# Fitting a helical minibinder to a deacylase

The target, a deacylase from Alphaproteobacteria, poses a mixed chemical problem. Its strands display greasy side chains close to serines and a histidine, so a binder must cover hydrophobic surface without leaving polar groups short of partners.

Target sequence: MLKKFKLVLILLLIPHTLVMAKDNKSRLSLGGGIYNFMKHGSDGFNQSSTAYNVELFSGKKISNLVRPFVGFLGTDESAYYGYFGLSVDLYFFDCKCFVLTPSLAVGAYEDGDQIRMGNTIEFRSGGDFMYRFKNNVRVGVGVFHISNAGIGYRNPGSEQIIFKYQIPFR

Starting binder sequence: MSFEEFKKEAKELIENDNLPEALALVISYQFKHDFFGHHHHHDGHDFEIMVMSFLLIIKIAEKQQQ

Each mutant makes one or more swaps in the best design so far and is compared with it. All structures here come from models, and the effects on binding are predicted from them, not measured.

## Along the third helix

The first mutant is A24T+F54S. The binder's Ala24 grazes target Leu9, while its Phe54 lies against target Leu86, Ser87, Val88, Pro102, Ser103 and Leu104. The result is a far poorer predicted binder, with no reliable placement on the target. Stripping the ring from that patch is the likely cause, though the two swaps cannot be separated.

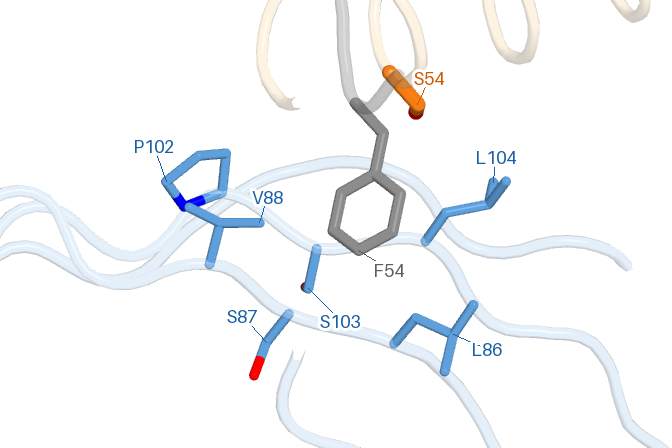
F54S beside target Leu86, Val88, Pro102 and Leu104, with the old side chain gray, the new one orange and target residues blue. Each close-up shows one of several predicted models, with close polar atoms joined by dashes; a bond that most other predictions lack is treated as absent in the text.

In D46K+Q65M, the binder gives up Asp46, which hydrogen-bonds to target His145 and Ser147, and Gln65, which touches target Met20 and Leu65 and bonds to the Asn64 backbone. This mutant badly underperforms in silico. Its position is uncertain, and lysine's inability to accept aspartate's hydrogen bonds is one plausible reason.

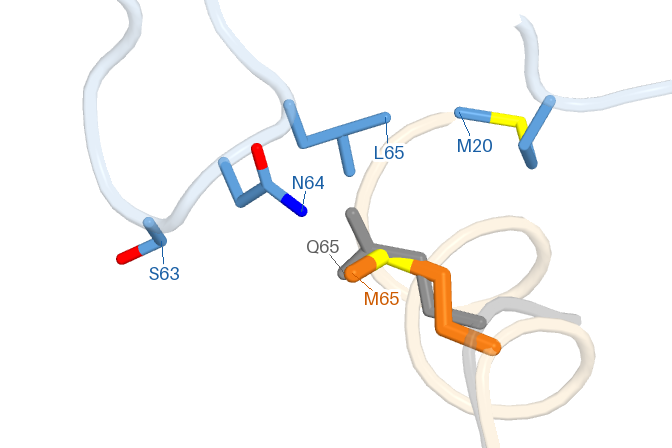
Q65M near target Met20, Asn64 and Leu65.

D46P replaces the same hydrogen-bonding aspartate on its own. It too is a much poorer predicted binder. No convincing complex forms, perhaps because proline lacks the carboxylate and also constrains the backbone.

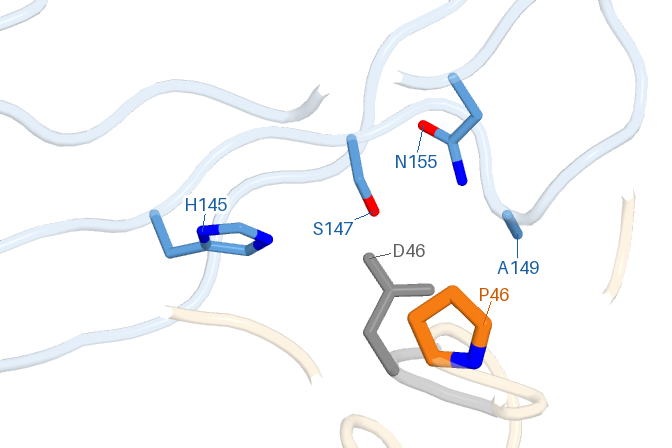
D46P near target His145 and Ser147.

Q65I swaps only the glutamine that contacts target Met20, Asn64 and Leu65. Predicted binding is about the same, and the starting design stays. Isoleucine keeps just the Met20 contact, suggesting that the hydrogen bond here is dispensable.

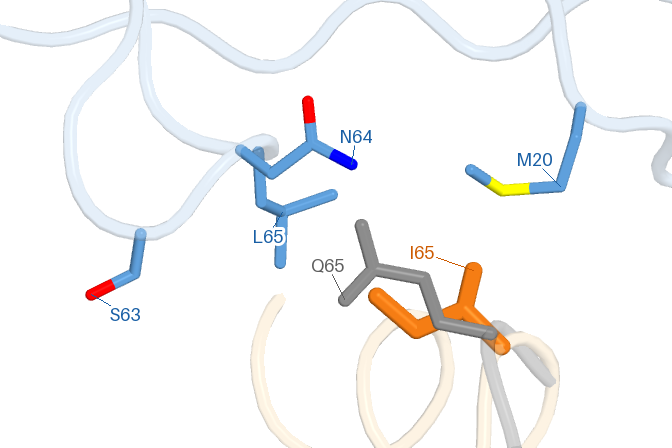
Q65I beside target Met20, Asn64 and Leu65.

D46Y+A61Y puts tyrosines in place of that aspartate and of binder Ala61, which rests on target Leu65. The pair underperforms in silico. The model cannot place it with confidence, and either bulky ring might be responsible.

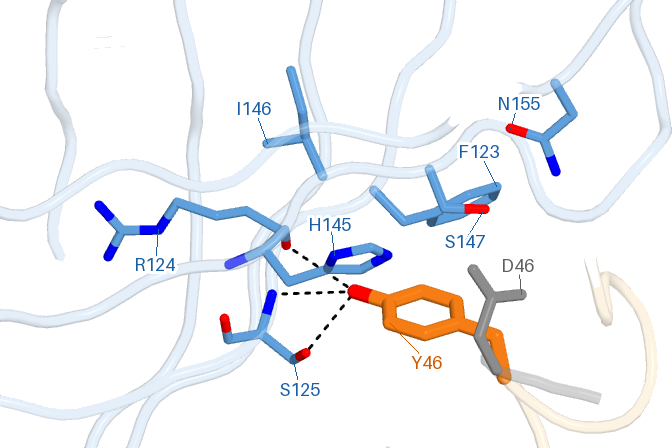
D46Y near target Phe123, His145 and Ser147.

## Around the target's His145

D34T alters a residue in the binder's second helix that only brushes target His145. The mutant is a poorer predicted binder. It has no dependable pose, which so faint a contact does not explain.

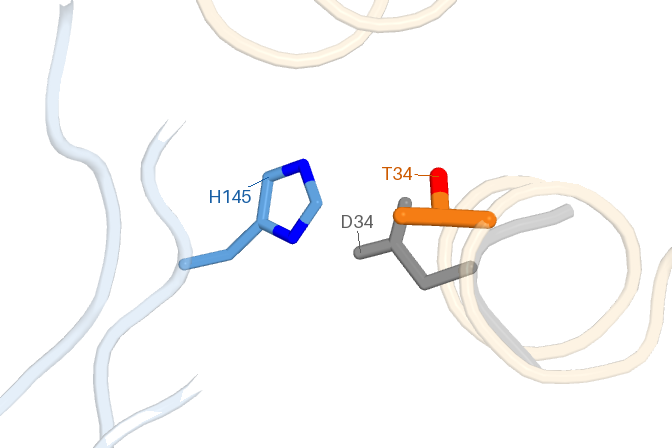
D34T beside target His145.

D46E lengthens the binder's link to target His145 and Ser147 by one carbon. It underperforms in silico. Glutamate bonds to Ser147 and Asn155 and touches Ala149, but loses His145. Since the charge is unchanged, reach and geometry probably matter.

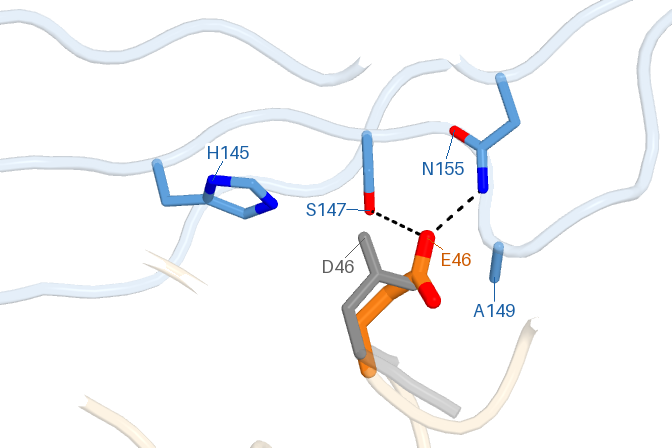
D46E among target His145, Ser147, Ala149 and Asn155.

## The second helix

P20E replaces a binder proline with no lasting target contact. This is a better predicted binder and becomes the best design so far. Glu20 makes no steady contact either, but binder Asp46 trades its bond to target His145 for one to the Ala149 backbone. The benefit may be indirect, through a change in how the helix sits.

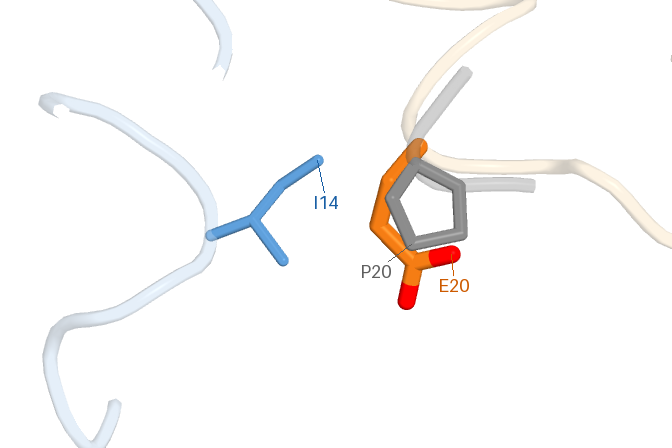
P20E with target Ile14.

Next comes Q30E+F31Y. Binder Gln30 hydrogen-bonds to target Ser125, whereas Phe31 has no regular partner on the target. The mutant underperforms in silico by a wide margin. The binder shifts: Glu30 forms a salt bridge with target Lys6, Tyr31 meets Lys3, and Asp46 loses its bonds to Ser147 and Ala149. The new contacts seem a poor exchange for the old.

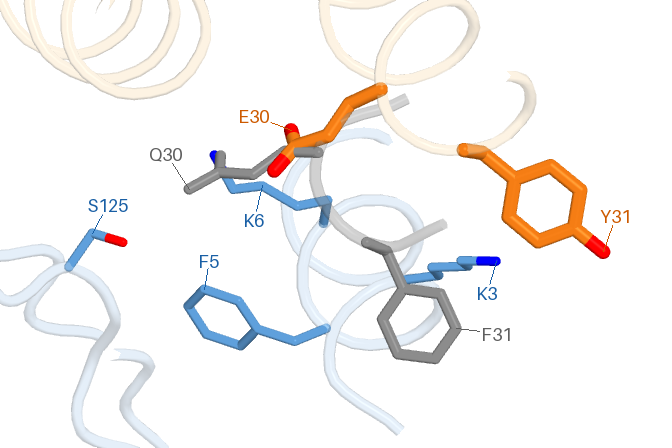
Q30E+F31Y with target Lys3, Phe5, Lys6 and Ser125.

F31Y alone adds just a hydroxyl to that noncontacting ring. It is enough to make a far poorer predicted binder. Tyr31 finds no steady partner, yet the binder moves, and its Asp46 switches from the target's Ala149 backbone to His145. The hydroxyl may disturb the binder's own packing.

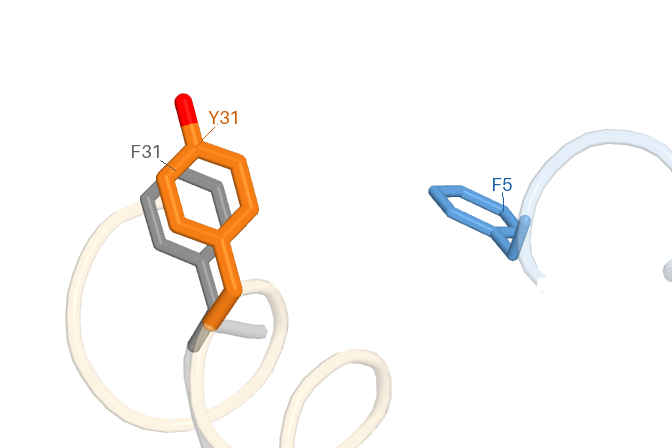
F31Y near target Phe5.

Q30E+D46E changes the binder's partner for target Ser125 along with the aspartate now bonded to target Ser147, Asn155 and Ala149. In silico, it heavily underperforms. No trustworthy pose emerges, possibly because two polar anchors are disturbed at once.

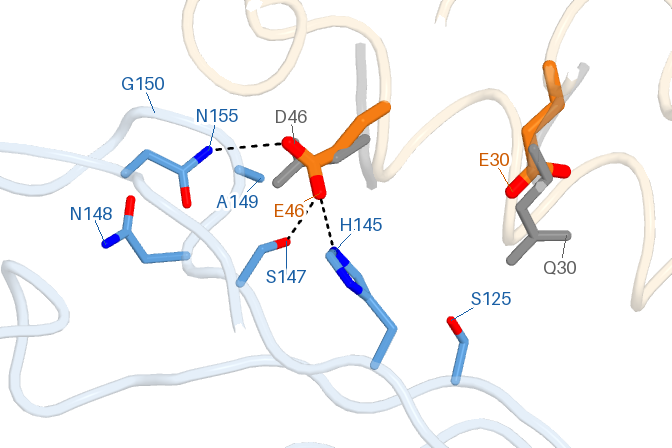
Q30E+D46E with target Ser125, Ser147, Ala149 and Asn155.

## The loop and the third helix

H38E+F47L pairs a loop swap with a helix swap. Binder His38 began against target His40 but by now has no steady contact, and Phe47 leans on target Phe123 and Ala149. The mutant outperforms in silico, and both swaps are carried forward. Leu47 keeps the same partners, Glu38 makes no firm contact, and binder Phe35 gains target Phe144. This mutant alone cannot show which swap helps.

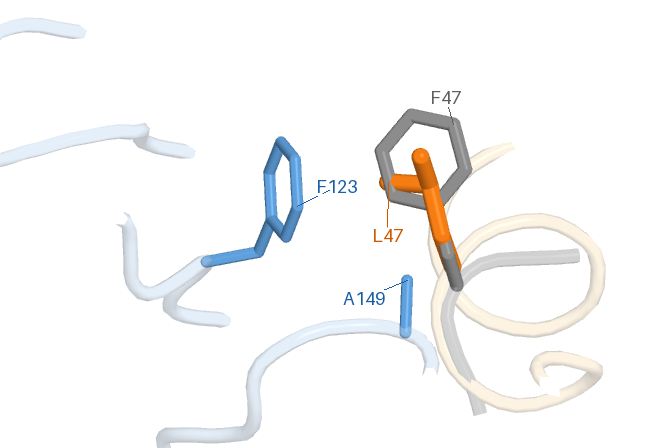
F47L against target Phe123 and Ala149.

D46E returns in this new setting, where the binder's aspartate bonds to target Ser147, Asn155 and the Ala149 backbone. Again it is a poorer predicted binder. Glutamate bonds to His145, Ser147 and Asn155 but lets go of Ala149. Despite extra packing elsewhere, the longer, more flexible side chain seems to fit less well.

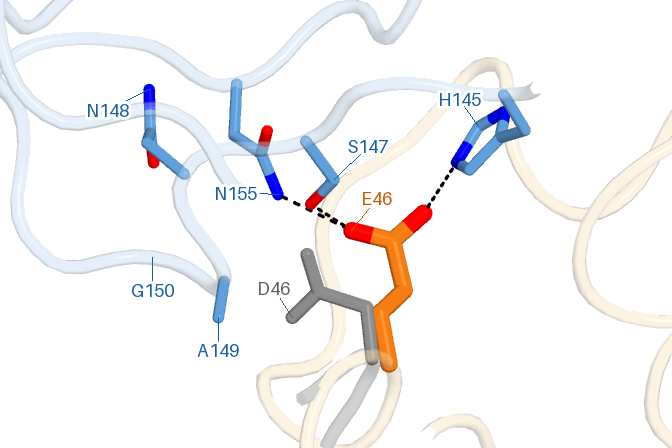
D46E among target His145, Ser147, Ala149 and Asn155.

F54V shrinks the binder residue covering the target's Leu86, Val88, Pro102 and Leu104. It severely underperforms in silico. The model finds no secure placement, suggesting that greasiness is not enough: valine, like serine, is probably too small to span the patch.

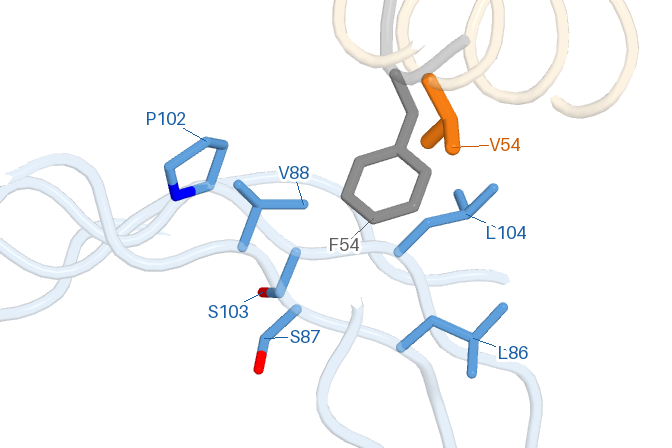
F54V, laid onto the earlier design's pose, with target Leu86, Val88, Pro102 and Leu104.

L47F restores the ring where binder Leu47 meets target Phe123 and Ala149, leaving Glu38 in place. This is a much poorer predicted binder. Phenylalanine touches the same partners, but binder Asp46 loses its bond to the Ala149 backbone. Leucine thus appears to contribute in its own right, perhaps by fitting the space more comfortably.

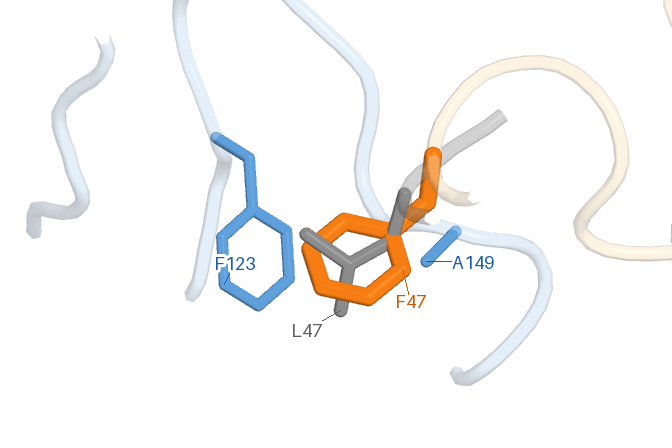
L47F against target Phe123 and Ala149.

## Beside the target's Pro102 and Val66

I57S puts a small polar residue where binder Ile57 rests on target Pro102. The mutant holds roughly level in silico and is not kept. Serine still touches Pro102, and the binder shifts, its Leu23 gaining target Leu90 and Leu100 while its Phe54 loses Val88. Such gains and losses may cancel.

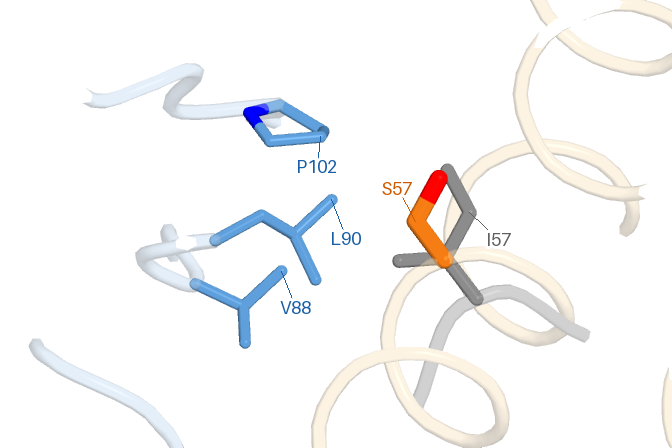
I57S near target Val88, Leu90 and Pro102.

I58V trims one carbon from the binder side chain touching target Val66. It outperforms in silico and becomes the best design so far. Valine keeps that contact, while in the binder's loop Phe36 gains target Val143 and a backbone hydrogen bond to His40, and Glu38 settles against His40. A smaller side chain may let the whole binder seat better.

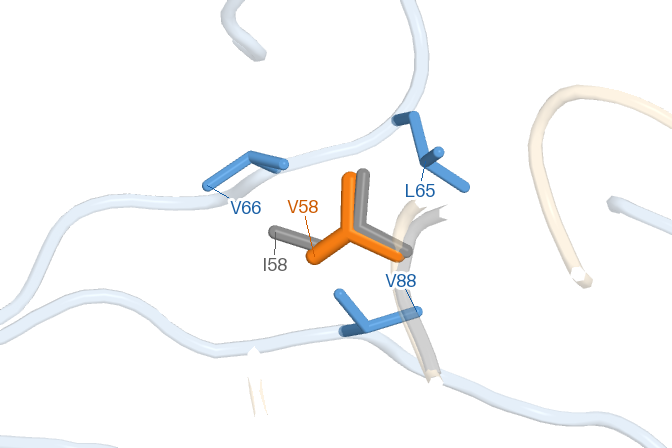
I58V beside target Leu65, Val66 and Val88.

## Facing the target's Phe123

With Val58 in place, L47F again replaces the leucine lying on target Phe123 and Ala149. The outcome is a poorer predicted binder. The ring keeps both partners, but binder Phe36 loses its bond to target His40, and binder Gln65 leaves target Met20. The extra bulk may be felt across the interface.

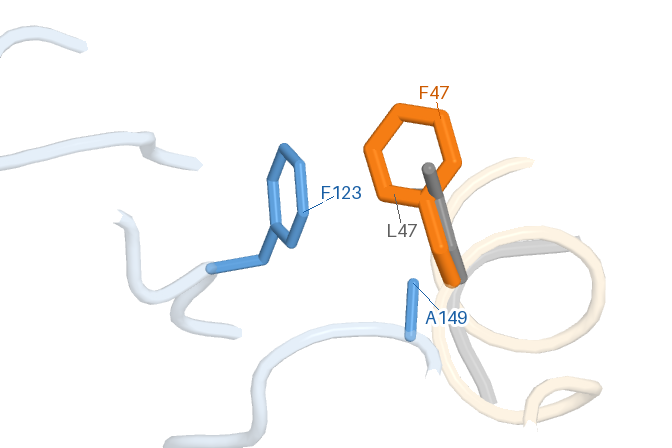
L47F beside target Phe123 and Ala149.

F31Y+L47F combines that swap with the change at binder Phe31, which still has no steady target contact. It underperforms in silico by a long way. Tyr31 remains without a partner and Phe47 keeps target Phe123 and Ala149, but the binder shifts, its Phe35 losing target His145 and its Phe36 losing Phe37. Each swap was unfavorable alone, so both may contribute.

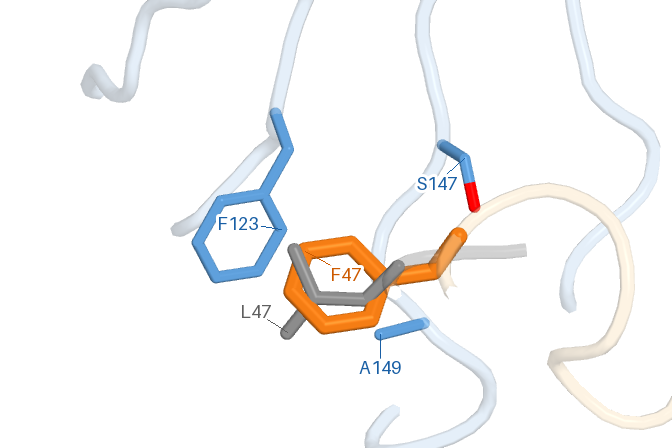
L47F near target Phe123, Ser147 and Ala149.

## What the target wants

The overall best design carries P20E+H38E+F47L+I58V. It is a far better predicted binder than the start, with a confidently modelled interface.

Final binder sequence: MSFEEFKKEAKELIENDNLEEALALVISYQFKHDFFGEHHHHDGHDLEIMVMSFLLIVKIAEKQQQ

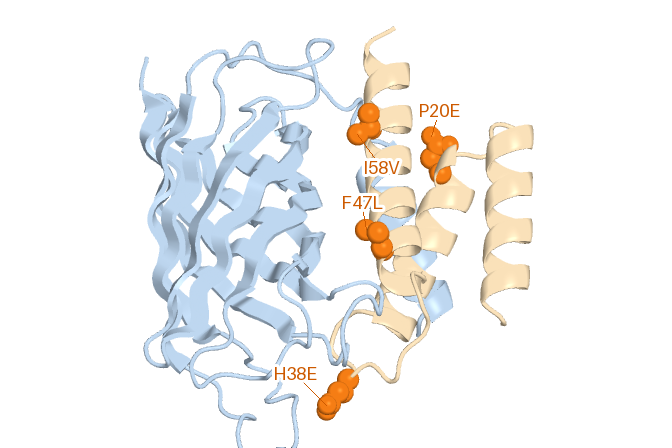
The final complex, with the target pale blue, the binder pale orange and side chains that differ from the start as orange spheres.

The predictions favor two anchors on the binder's third helix. Position 54 wants a large hydrophobic side chain, here phenylalanine, across target Leu86, Val88, Pro102 and Leu104. Position 46 wants aspartate's short carboxylate, bonded to target Ser147, Asn155 and the Ala149 backbone. Even glutamate falls short.

Around these anchors, the models prefer modest hydrophobic residues: leucine at 47 against target Phe123, and valine at 58 against target Val66. Binder Met50 and the loop around Phe36 add contacts, though neither residue was swapped. Binder positions 57 and 65 each tolerate the one swap tried alone there.

Away from direct contact, the predictions favor glutamate over proline at binder position 20. They also support keeping Asp34, and Gln30 with its bond to target Ser125, although Gln30 was only changed alongside other swaps. The changes to avoid are shrinking Phe54, replacing Asp46, putting phenylalanine at 47 and adding a hydroxyl to Phe31.